User: How can a nanobody grip a site where exposed hydrophobic side chains on β-strands lie beside loops of prolines and charged residues? The target is a Hedgehog/Intein (Hint) domain-containing protein from Alphaproteobacteria.

Target sequence: MKLVPGDIVEIETPGGPAHVQVIHDHPSYPEVVRVLTGLQTARPADLEALARQETRFIAMLPLGRALETGRVRGTRLGTAAIPAECKAFPTFRMPIRDRQGNVVYWWLWDGEGLSHAGDLTAEQALLPIREVMPAETFVARLAGGLDET

Starting nanobody: QVQLVESGGGLVQPGGSLRLSCAASGSIFGDTIRGWYRQAPGKQRELVAHIFSGGRTGYADSVKGRFTISRDNAKNTVYLQMNSLKPEDTAVYYCNEIDLGLLPREELGGGNYVSWGQGTQVTVSS

Folding the sequences together gives this model.
């Protein structure tokens, strides 16, 4: 399934339906999505109102393929305007890992190039992370469950 | 697994020059970043210079204009030419390689992993 910027996707989670909006695509990179605030008890009727909700976090993952393969269960509901503050491509923090998987230092990525950061400032530590998020981890974060353990 | 072998360190007088080499062996696929870091006694390891597989370079402010990183792709070797050396350049110099994975071109997950050489001592002393 090819997703385009503006697309709203409803995703099944153990905590109920969650909603994400595709904000960027690229021929060489997975989709960038913003996760909308809150879980819903029912499918929203007004996608434009839904898209005006605040962003919980931003993730990069091949969501369209994950939906096709069934690794993520969900439905594309339609398209809505992307909020102006979400239209710019984000700067990402990119972890550099040792063989044990520990982060040893960071680079920054703006979709165009990489720059060395070393240690992050407090502001930079809030940037979205440049790693493909595994589908199971993504669904768990949508439900508010897994990032602490 | 890539292996990195540094050479070219030694003792040099202030104002002198050294050229460090870092040869890589093993399977290397995709985009990489190669770099030089240094660690003086009692200090944290710090970036000196880096070079992307496409040739773009970057330098720490403390070495700009004095140090030059370059790459010989046929030999899979990265060099650090160090000119106008100062006592504060005294450190163990480590080369590294970051395997950027396939994130920009494929959907497969994976981190960006670094490999380090064993280090080579550079001492700038009169």
């Amino acid at each position: 399934m090819k997703l385009v910027p503006g697309d709203i996707v409803e995703i099944e989670t153990p905590g109920g339906p969650a909603h994400v909006q595709v904000i960027h695509d690229h021929p060489s990179y997975p989709e960038v999505v913003r996760v909308l605030t809150g879980l819903q008890t029912a499918r929203p009727a007004d996608l434009e109102a839904l898209a005006r909700q605040e962003t919980r976090f931003i993730a990069m993952l091949p969501l369209g393929r994950a939906l096709e393969t069934g690794r993520v269960r969900g439905t594309r509901l339609g398209t809505a305007a992307i909020p102006a503050e979400c239209k710019a491509f984000p700067t990402f923090r990119m972890p550099i890992r040792d063989r044990q998987g520990n982060v040893v230092y960071w680079w920054l990525w703006d979709g165009e190039g990489l720059s060395h950061a070393g240690d992050l400032t407090a502001e930079q530590a809030l940037l979205p992370i440049r790693e493909v998020m595994p589908a199971e981890t993504f669904v768990a974060r949508l439900a508010g469950g897994l990032d602490e353990t | 697994q890539v292996q990195l072998v540094e050479s070219g360190g030694g003792l040099v007088q202030p104002g002198g020059s050294l050229r460090l080499s870092c040869a890589a062996s093993g399977s290397i696929f995709g985009d990489t970043i190669r770099g030089w870091y240094r660690q003086a006694p009692g200090k944290q390891r710090e970036l000196v210079a880096h070079i992307f597989s496409g040739g773009r370079t970057g330098y720490a402010d403390s070495v700009k204009g004095r140090f030059t990183i370059s790459r010989d792709n046929a030999k899979n070797t990265v060099y650090l030419q160090m000119n106008s050396l100062k006592p504060e350049d005294t450190a163990v110099y480590y080369c590294n390689e970051i395997d950027l994975g396939l994130l920009p071109r494929e959907e497969l997950g994976g981190g960006n992993y670094v490999s380090w050489g064993q280090g080579t001592q550079v001492t700038v002393s009169s």

Expert: It has to cover nonpolar surface while satisfying the polar groups it buries. All structures and binding effects here are computed, not measured. Numbering runs sequentially along each chain, without an antibody scheme.

User: Starting from this lead, what about binder His50 to Ile, Arg56 to Met and Val114 to Met?

Expert: The design comes out far behind in the prediction. Originally, His50 rests on target Trp107, Arg56 grazes target Leu114, and Val114 lies against target Ile96 while pairing backbones with Arg97. The variant has no reliable pose, so the cause is unclear.

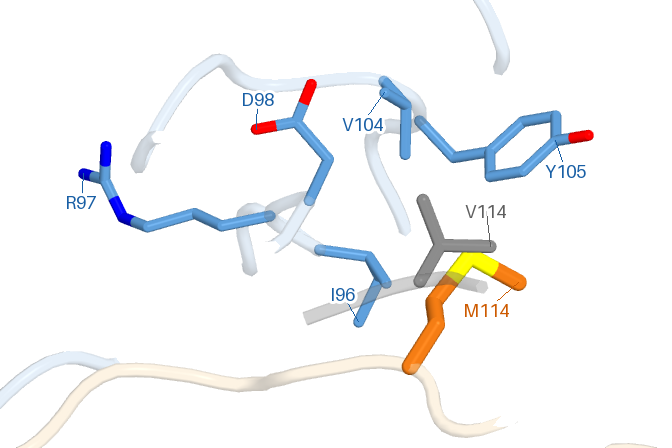
Val114 to Met near target Ile96 and Arg97, with the old side chain gray, the new one orange and target residues blue. In every panel, a dashed line is a polar contact in that particular model; the discussion ignores those that don't recur across predictions.

User: And Arg56 to Trp, Leu103 to Ser and Leu108 to Lys?

Expert: The predicted effect is negative. Trp56 settles against target Leu114, and Lys108 still only brushes target Val132. Ser103 gives up leucine's packing on target Pro30 and Val132, a nonpolar loss that may outweigh the gain.

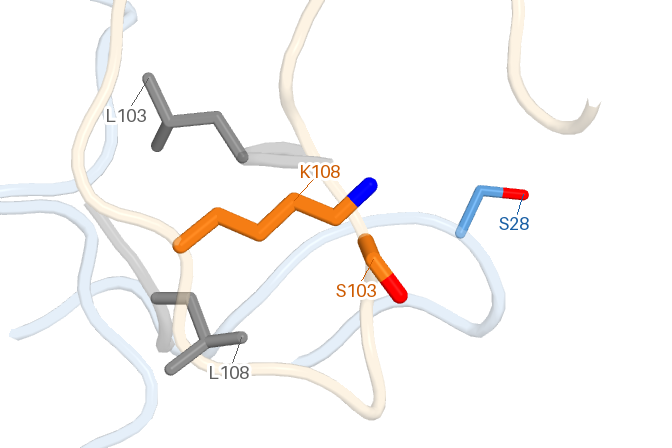
Leu103 to Ser and Leu108 to Lys with target Ser28, the old binder overlaid on the new pose.

User: Arg56 to Val with Gly111 to Asn?

Expert: This is less likely to bind, by the model. Val56 makes no lasting contact, Asn111 merely skims target Arg97 and Glu131, and binder Ile98 leaves target Trp107.

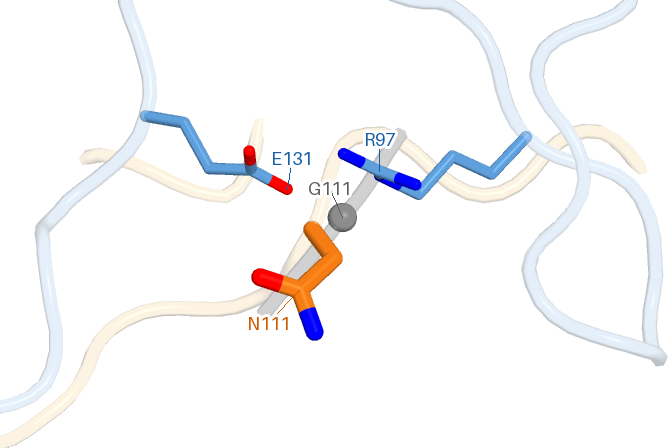
Gly111 to Asn near target Arg97 and Glu131.

User: What does CDR2's Phe52 to Thr do?

Expert: It comes out ahead in the prediction and becomes the current lead. The contacts do not explain why: threonine only grazes target Leu114, which the ring packed against, and binder Tyr37 loses its hydrogen bond to target His116.

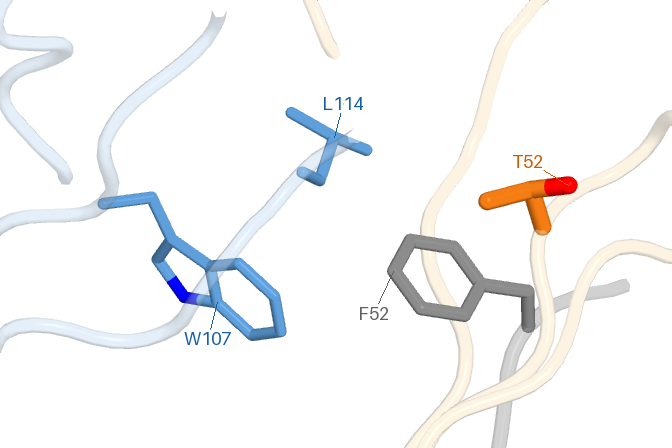
Phe52 to Thr near target Trp107 and Leu114.

User: In CDR3, Arg105 to Lys, Leu108 to Thr and Gly111 to Lys?

Expert: The predicted effect is positive, and all three carry forward. Position 105 stays free, and Thr108 gives up leucine's contact with target Pro62. Lys111 now lies along target Arg97, where its hydrocarbon stem may help despite the like charges, though no substitution is isolated.

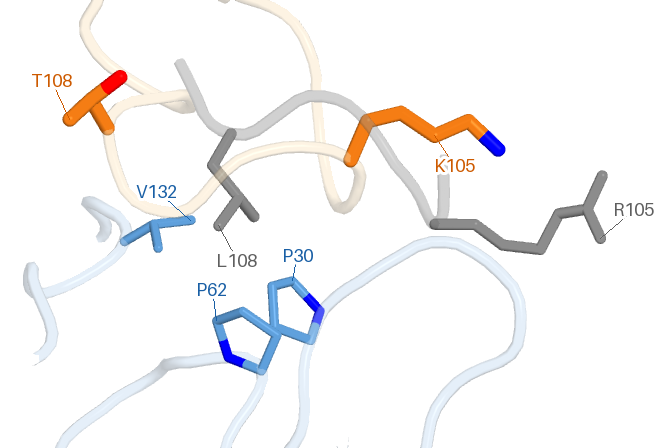
Arg105 to Lys and Leu108 to Thr, with target Pro30, Pro62 and Val132.

User: Ile98 to Leu, Asn112 to Trp and Tyr113 to Trp?

Expert: By the model, this is far less likely to bind, and no dependable pose emerges. In the current lead, Ile98 contacts target Ile96 and Trp107, while Asn112 and Tyr113 hold target Arg97. Two indoles may crowd this strand edge.

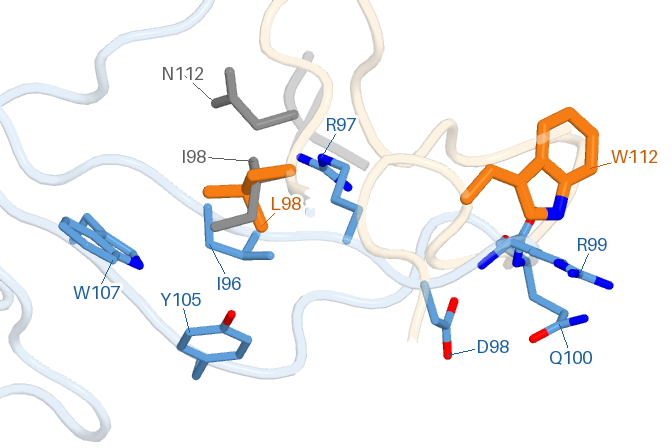
Asn112 to Trp and Ile98 to Leu, overlaid on the earlier pose near target Ile96, Arg97 and Trp107.

User: Leu103 to Arg and Glu106 to Asp?

Expert: The pair comes out ahead in the prediction, giving a new current lead. Position 103 leaves target Tyr29, and Asp106 remains peripheral. The benefit may be indirect: binder Leu102 now covers target Tyr29 and Pro30, and framework Leu47 reaches target Trp107.

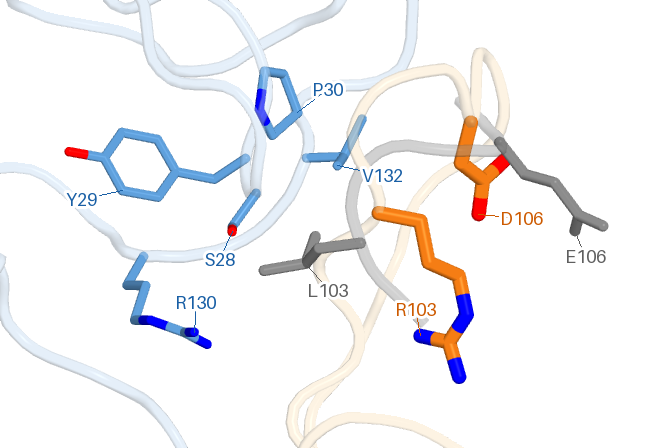
Leu103 to Arg and Glu106 to Asp near target Tyr29, Pro30 and Val132.

User: Arg103 back to Leu, with Asn112 to Ser?

Expert: The predicted effect is about neutral, so the current lead stays. Leu103 nestles among target Tyr29, Met60 and Trp109, but binder Leu102 loses target Tyr29 and Pro30, suggesting the leucines compete. Ser112 keeps only the backbone pairing with target Arg97.

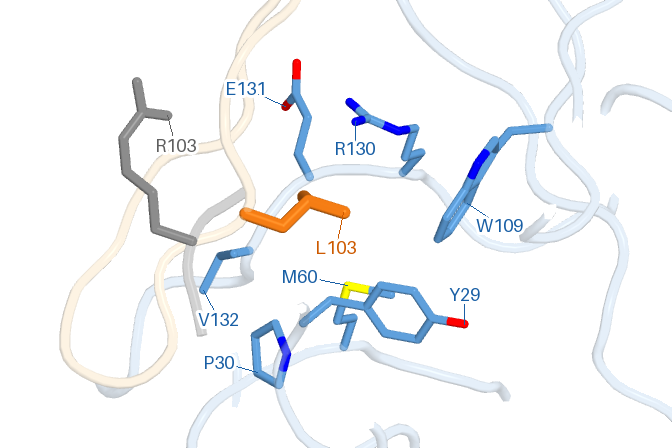
Arg103 to Leu near target Tyr29, Met60 and Trp109.

User: Tyr113 to Thr alone?

Expert: That falls far behind in the prediction. Threonine hardly reaches target Arg97, which the ring lay against, and binder Tyr37 and Asn96 lose their hydrogen bonds to target Tyr105. Aromatic rings suit arginine's flat guanidinium, and this one probably steadies the neighbouring interface.

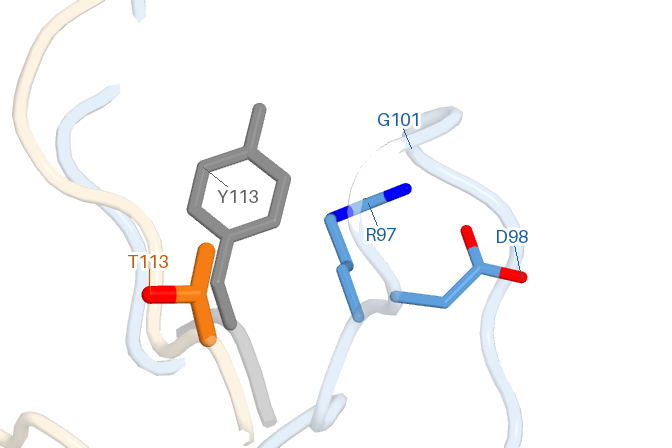
Tyr113 to Thr near target Arg97 and Asp98.

User: Leu100 to Thr, Arg103 to Lys and Gly109 to His?

Expert: The design is less likely to bind, by the model. Thr100 keeps target Met94 and adds Leu114 and a backbone hydrogen bond to Arg130, while Lys103 and His109 contribute little contact. Binder Leu47 slips off target Trp107, but no cause is clear.

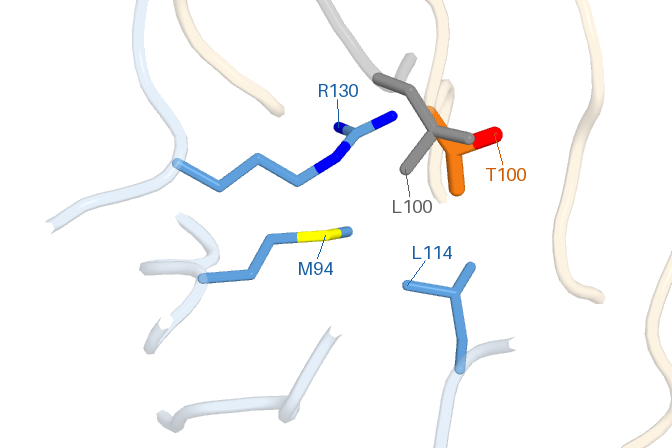
Leu100 to Thr near target Met94, Leu114 and Arg130.

User: Ile33 to Tyr in CDR1, plus Ile98 to Trp and Pro104 to Leu?

Expert: The predicted effect is strongly negative. Tyr33 and Trp98 both retain target Trp107, but Leu104 trades target Pro27 and Ser28 for Tyr29, which binder Leu102 vacates. The added bulk may disturb the fit.

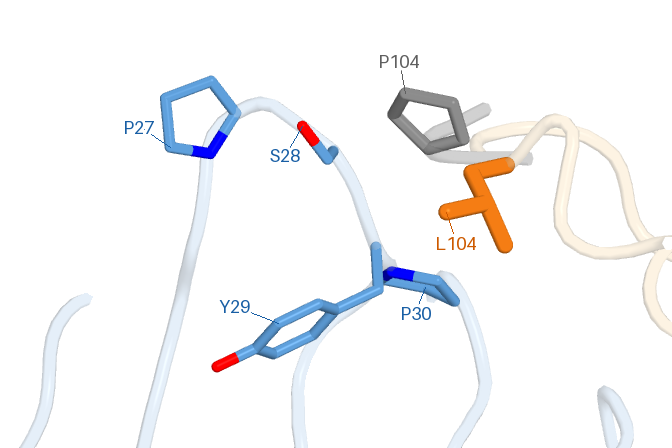
Pro104 to Leu near target Pro27, Ser28 and Tyr29.

User: His50 to Thr, Arg56 to Lys and Pro104 to Leu?

Expert: These come out behind in the prediction. Thr50 keeps target Trp107, and Lys56 stays marginal. Leu104 loses proline's seat on target Pro27 and Ser28, and binder Glu107 leaves target Arg65, suggesting that CDR3 shifts.

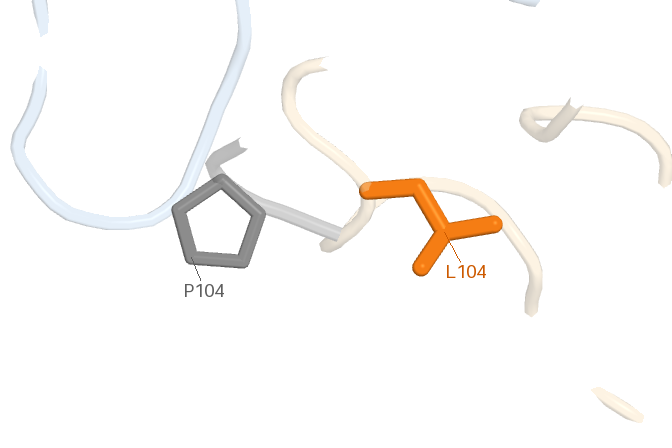
Pro104 to Leu, with the old binder overlaid on the new pose.

User: Arg103 to Leu, Glu107 to Asp and Asn112 to Ala?

Expert: The prediction is roughly level, and nothing carries forward. Leu103 again takes target Tyr29 from binder Leu102, and Ala112 preserves the backbone pairing. Shorter Asp107 loses salt bridges to target Arg65 and Arg71, perhaps offset by binder Lys105 reaching target Asp25.

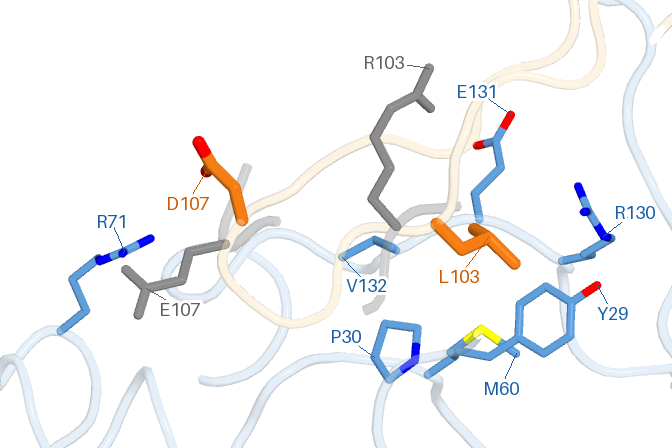
Arg103 to Leu and Glu107 to Asp, with target Tyr29, Met60 and Arg71.

User: Lys105 to Asp, Thr108 to Trp and Asn112 to Tyr?

Expert: Binding is much less likely, by the model. Neither Asp105 nor Trp108 finds a steady partner. Tyr112 spreads onto target Arg130 and Glu131 but loses the hydrogen bond to Pro95, while binder Leu102 leaves target Met60 and Arg130. Any of these could contribute.

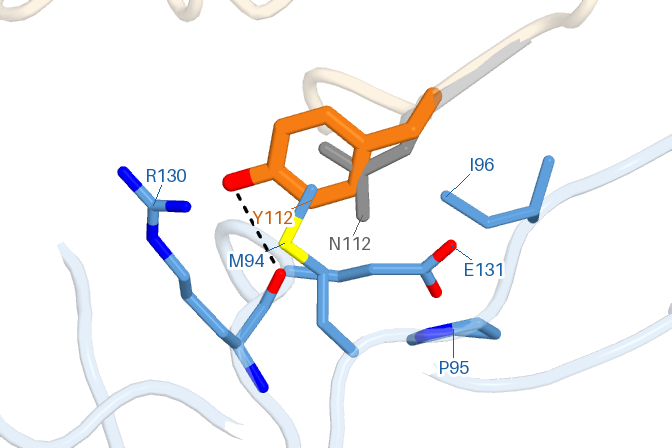
Asn112 to Tyr near target Met94, Arg130 and Glu131.

User: Leu100 to Phe?

Expert: The predicted effect is large and negative. Both side chains touch target Met94, and binder Leu47 loses target Trp107. That hardly explains the size, though a rigid ring may fit this spot poorly.

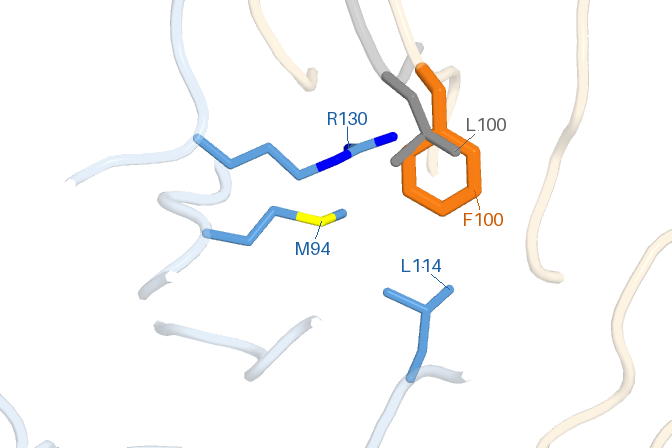
Leu100 to Phe near target Met94 and Leu114.

User: Gly109 to Asn and Asn112 to Met?

Expert: This design comes out behind in the prediction. Asn109 gains packing on target Val132. Met112 keeps the backbone pairing but replaces hydrogen bonds to target Pro95 and Arg130 with packing, possibly leaving their backbones unsatisfied.

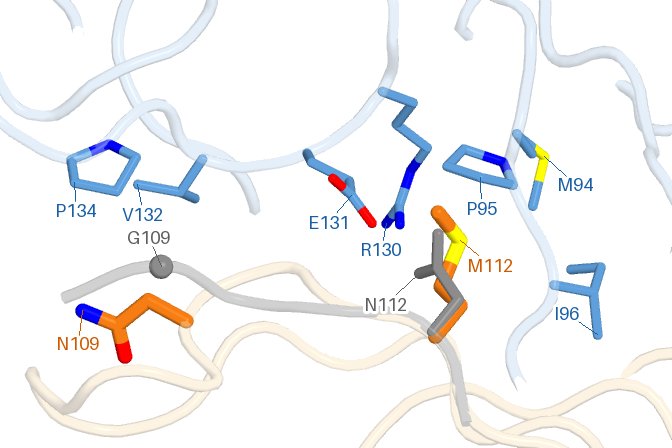
Asn112 to Met and Gly109 to Asn near target Pro95, Arg130 and Val132.

User: Thr108 to Trp by itself?

Expert: By the model, it is less likely to bind. Threonine had no steady contact, whereas the indole covers target Tyr29, Pro30 and Met60. Binder Leu102 loses those same partners, so the new packing apparently displaces a better arrangement.

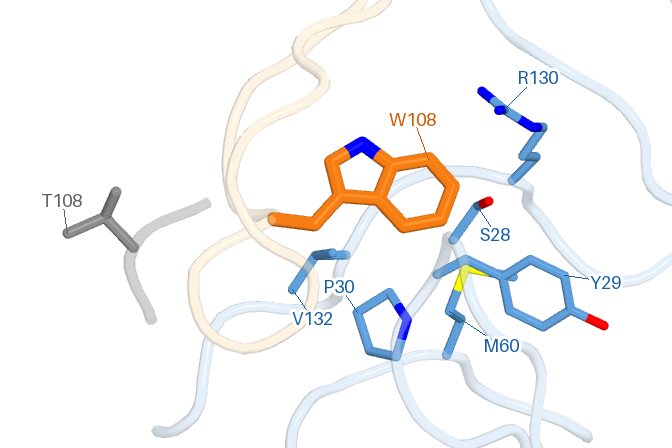
Thr108 to Trp near target Tyr29, Pro30 and Met60, the old binder overlaid on the new pose.

User: Pro104 to Gly, Gly109 to Ser and Asn112 to Ser?

Expert: The predicted effect is positive, making this the current lead. Gly104 exchanges proline's packing for a backbone hydrogen bond with target Ser28, and Ser109 forms one with target Val132. Ser112 keeps its pairing with target Arg97 and bonds to Arg130, while binder Lys105 gains a salt bridge to target Asp25. Smaller residues at 104 and 112 may let the loop settle, but the credit cannot be divided.

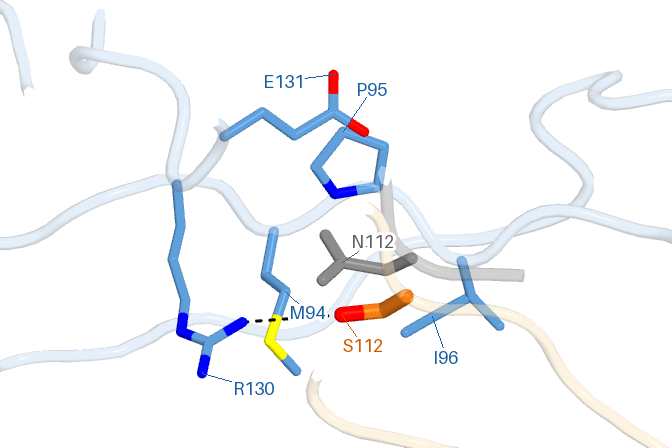
Asn112 to Ser near target Met94, Pro95 and Arg130.

User: Which design is best overall, and what does this target want?

Expert: That one, which is far ahead of the start in the prediction and has a confidently modelled interface.

Final nanobody: QVQLVESGGGLVQPGGSLRLSCAASGSIFGDTIRGWYRQAPGKQRELVAHITSGGRTGYADSVKGRFTISRDNAKNTVYLQMNSLKPEDTAVYYCNEIDLGLRGKDETSGKSYVSWGQGTQVTVSS

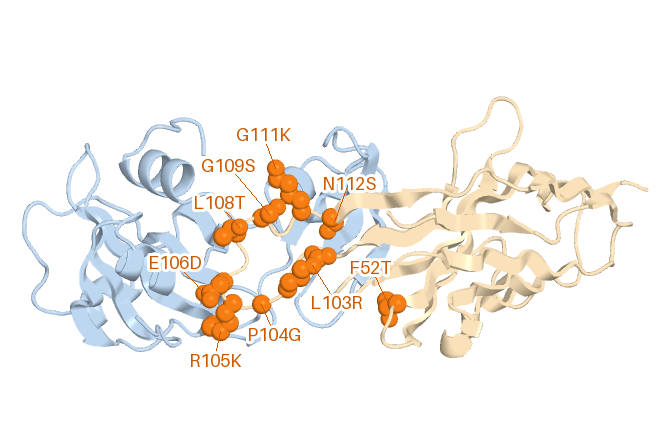
The final complex, with the target pale blue, the binder pale orange and side chains differing from the start as orange spheres.

The predictions favor moderately sized aliphatic side chains on the target's strands: binder Ile33 and Ile98 on Trp107, and binder Leu100 on Met94. Binder Tyr37 and Asn96 supply hydrogen bonds to target Tyr105. Target Arg97 is best met by the ring of binder Tyr113, with backbone pairing from positions 112 and 114.

Against the target's loops, they favor binder Leu102 on Tyr29 and Met60, binder Lys105 near Asp25, and small residues at binder 104, 109 and 112 making backbone hydrogen bonds. Threonine is preferred to phenylalanine at binder 52.

They disfavor Thr at binder 113, Phe at 100 and Trp at 108. Bulky residues at 104 and 112 also accompany predicted losses, though only alongside other substitutions. Above all, they argue against extra bulk that displaces existing contacts.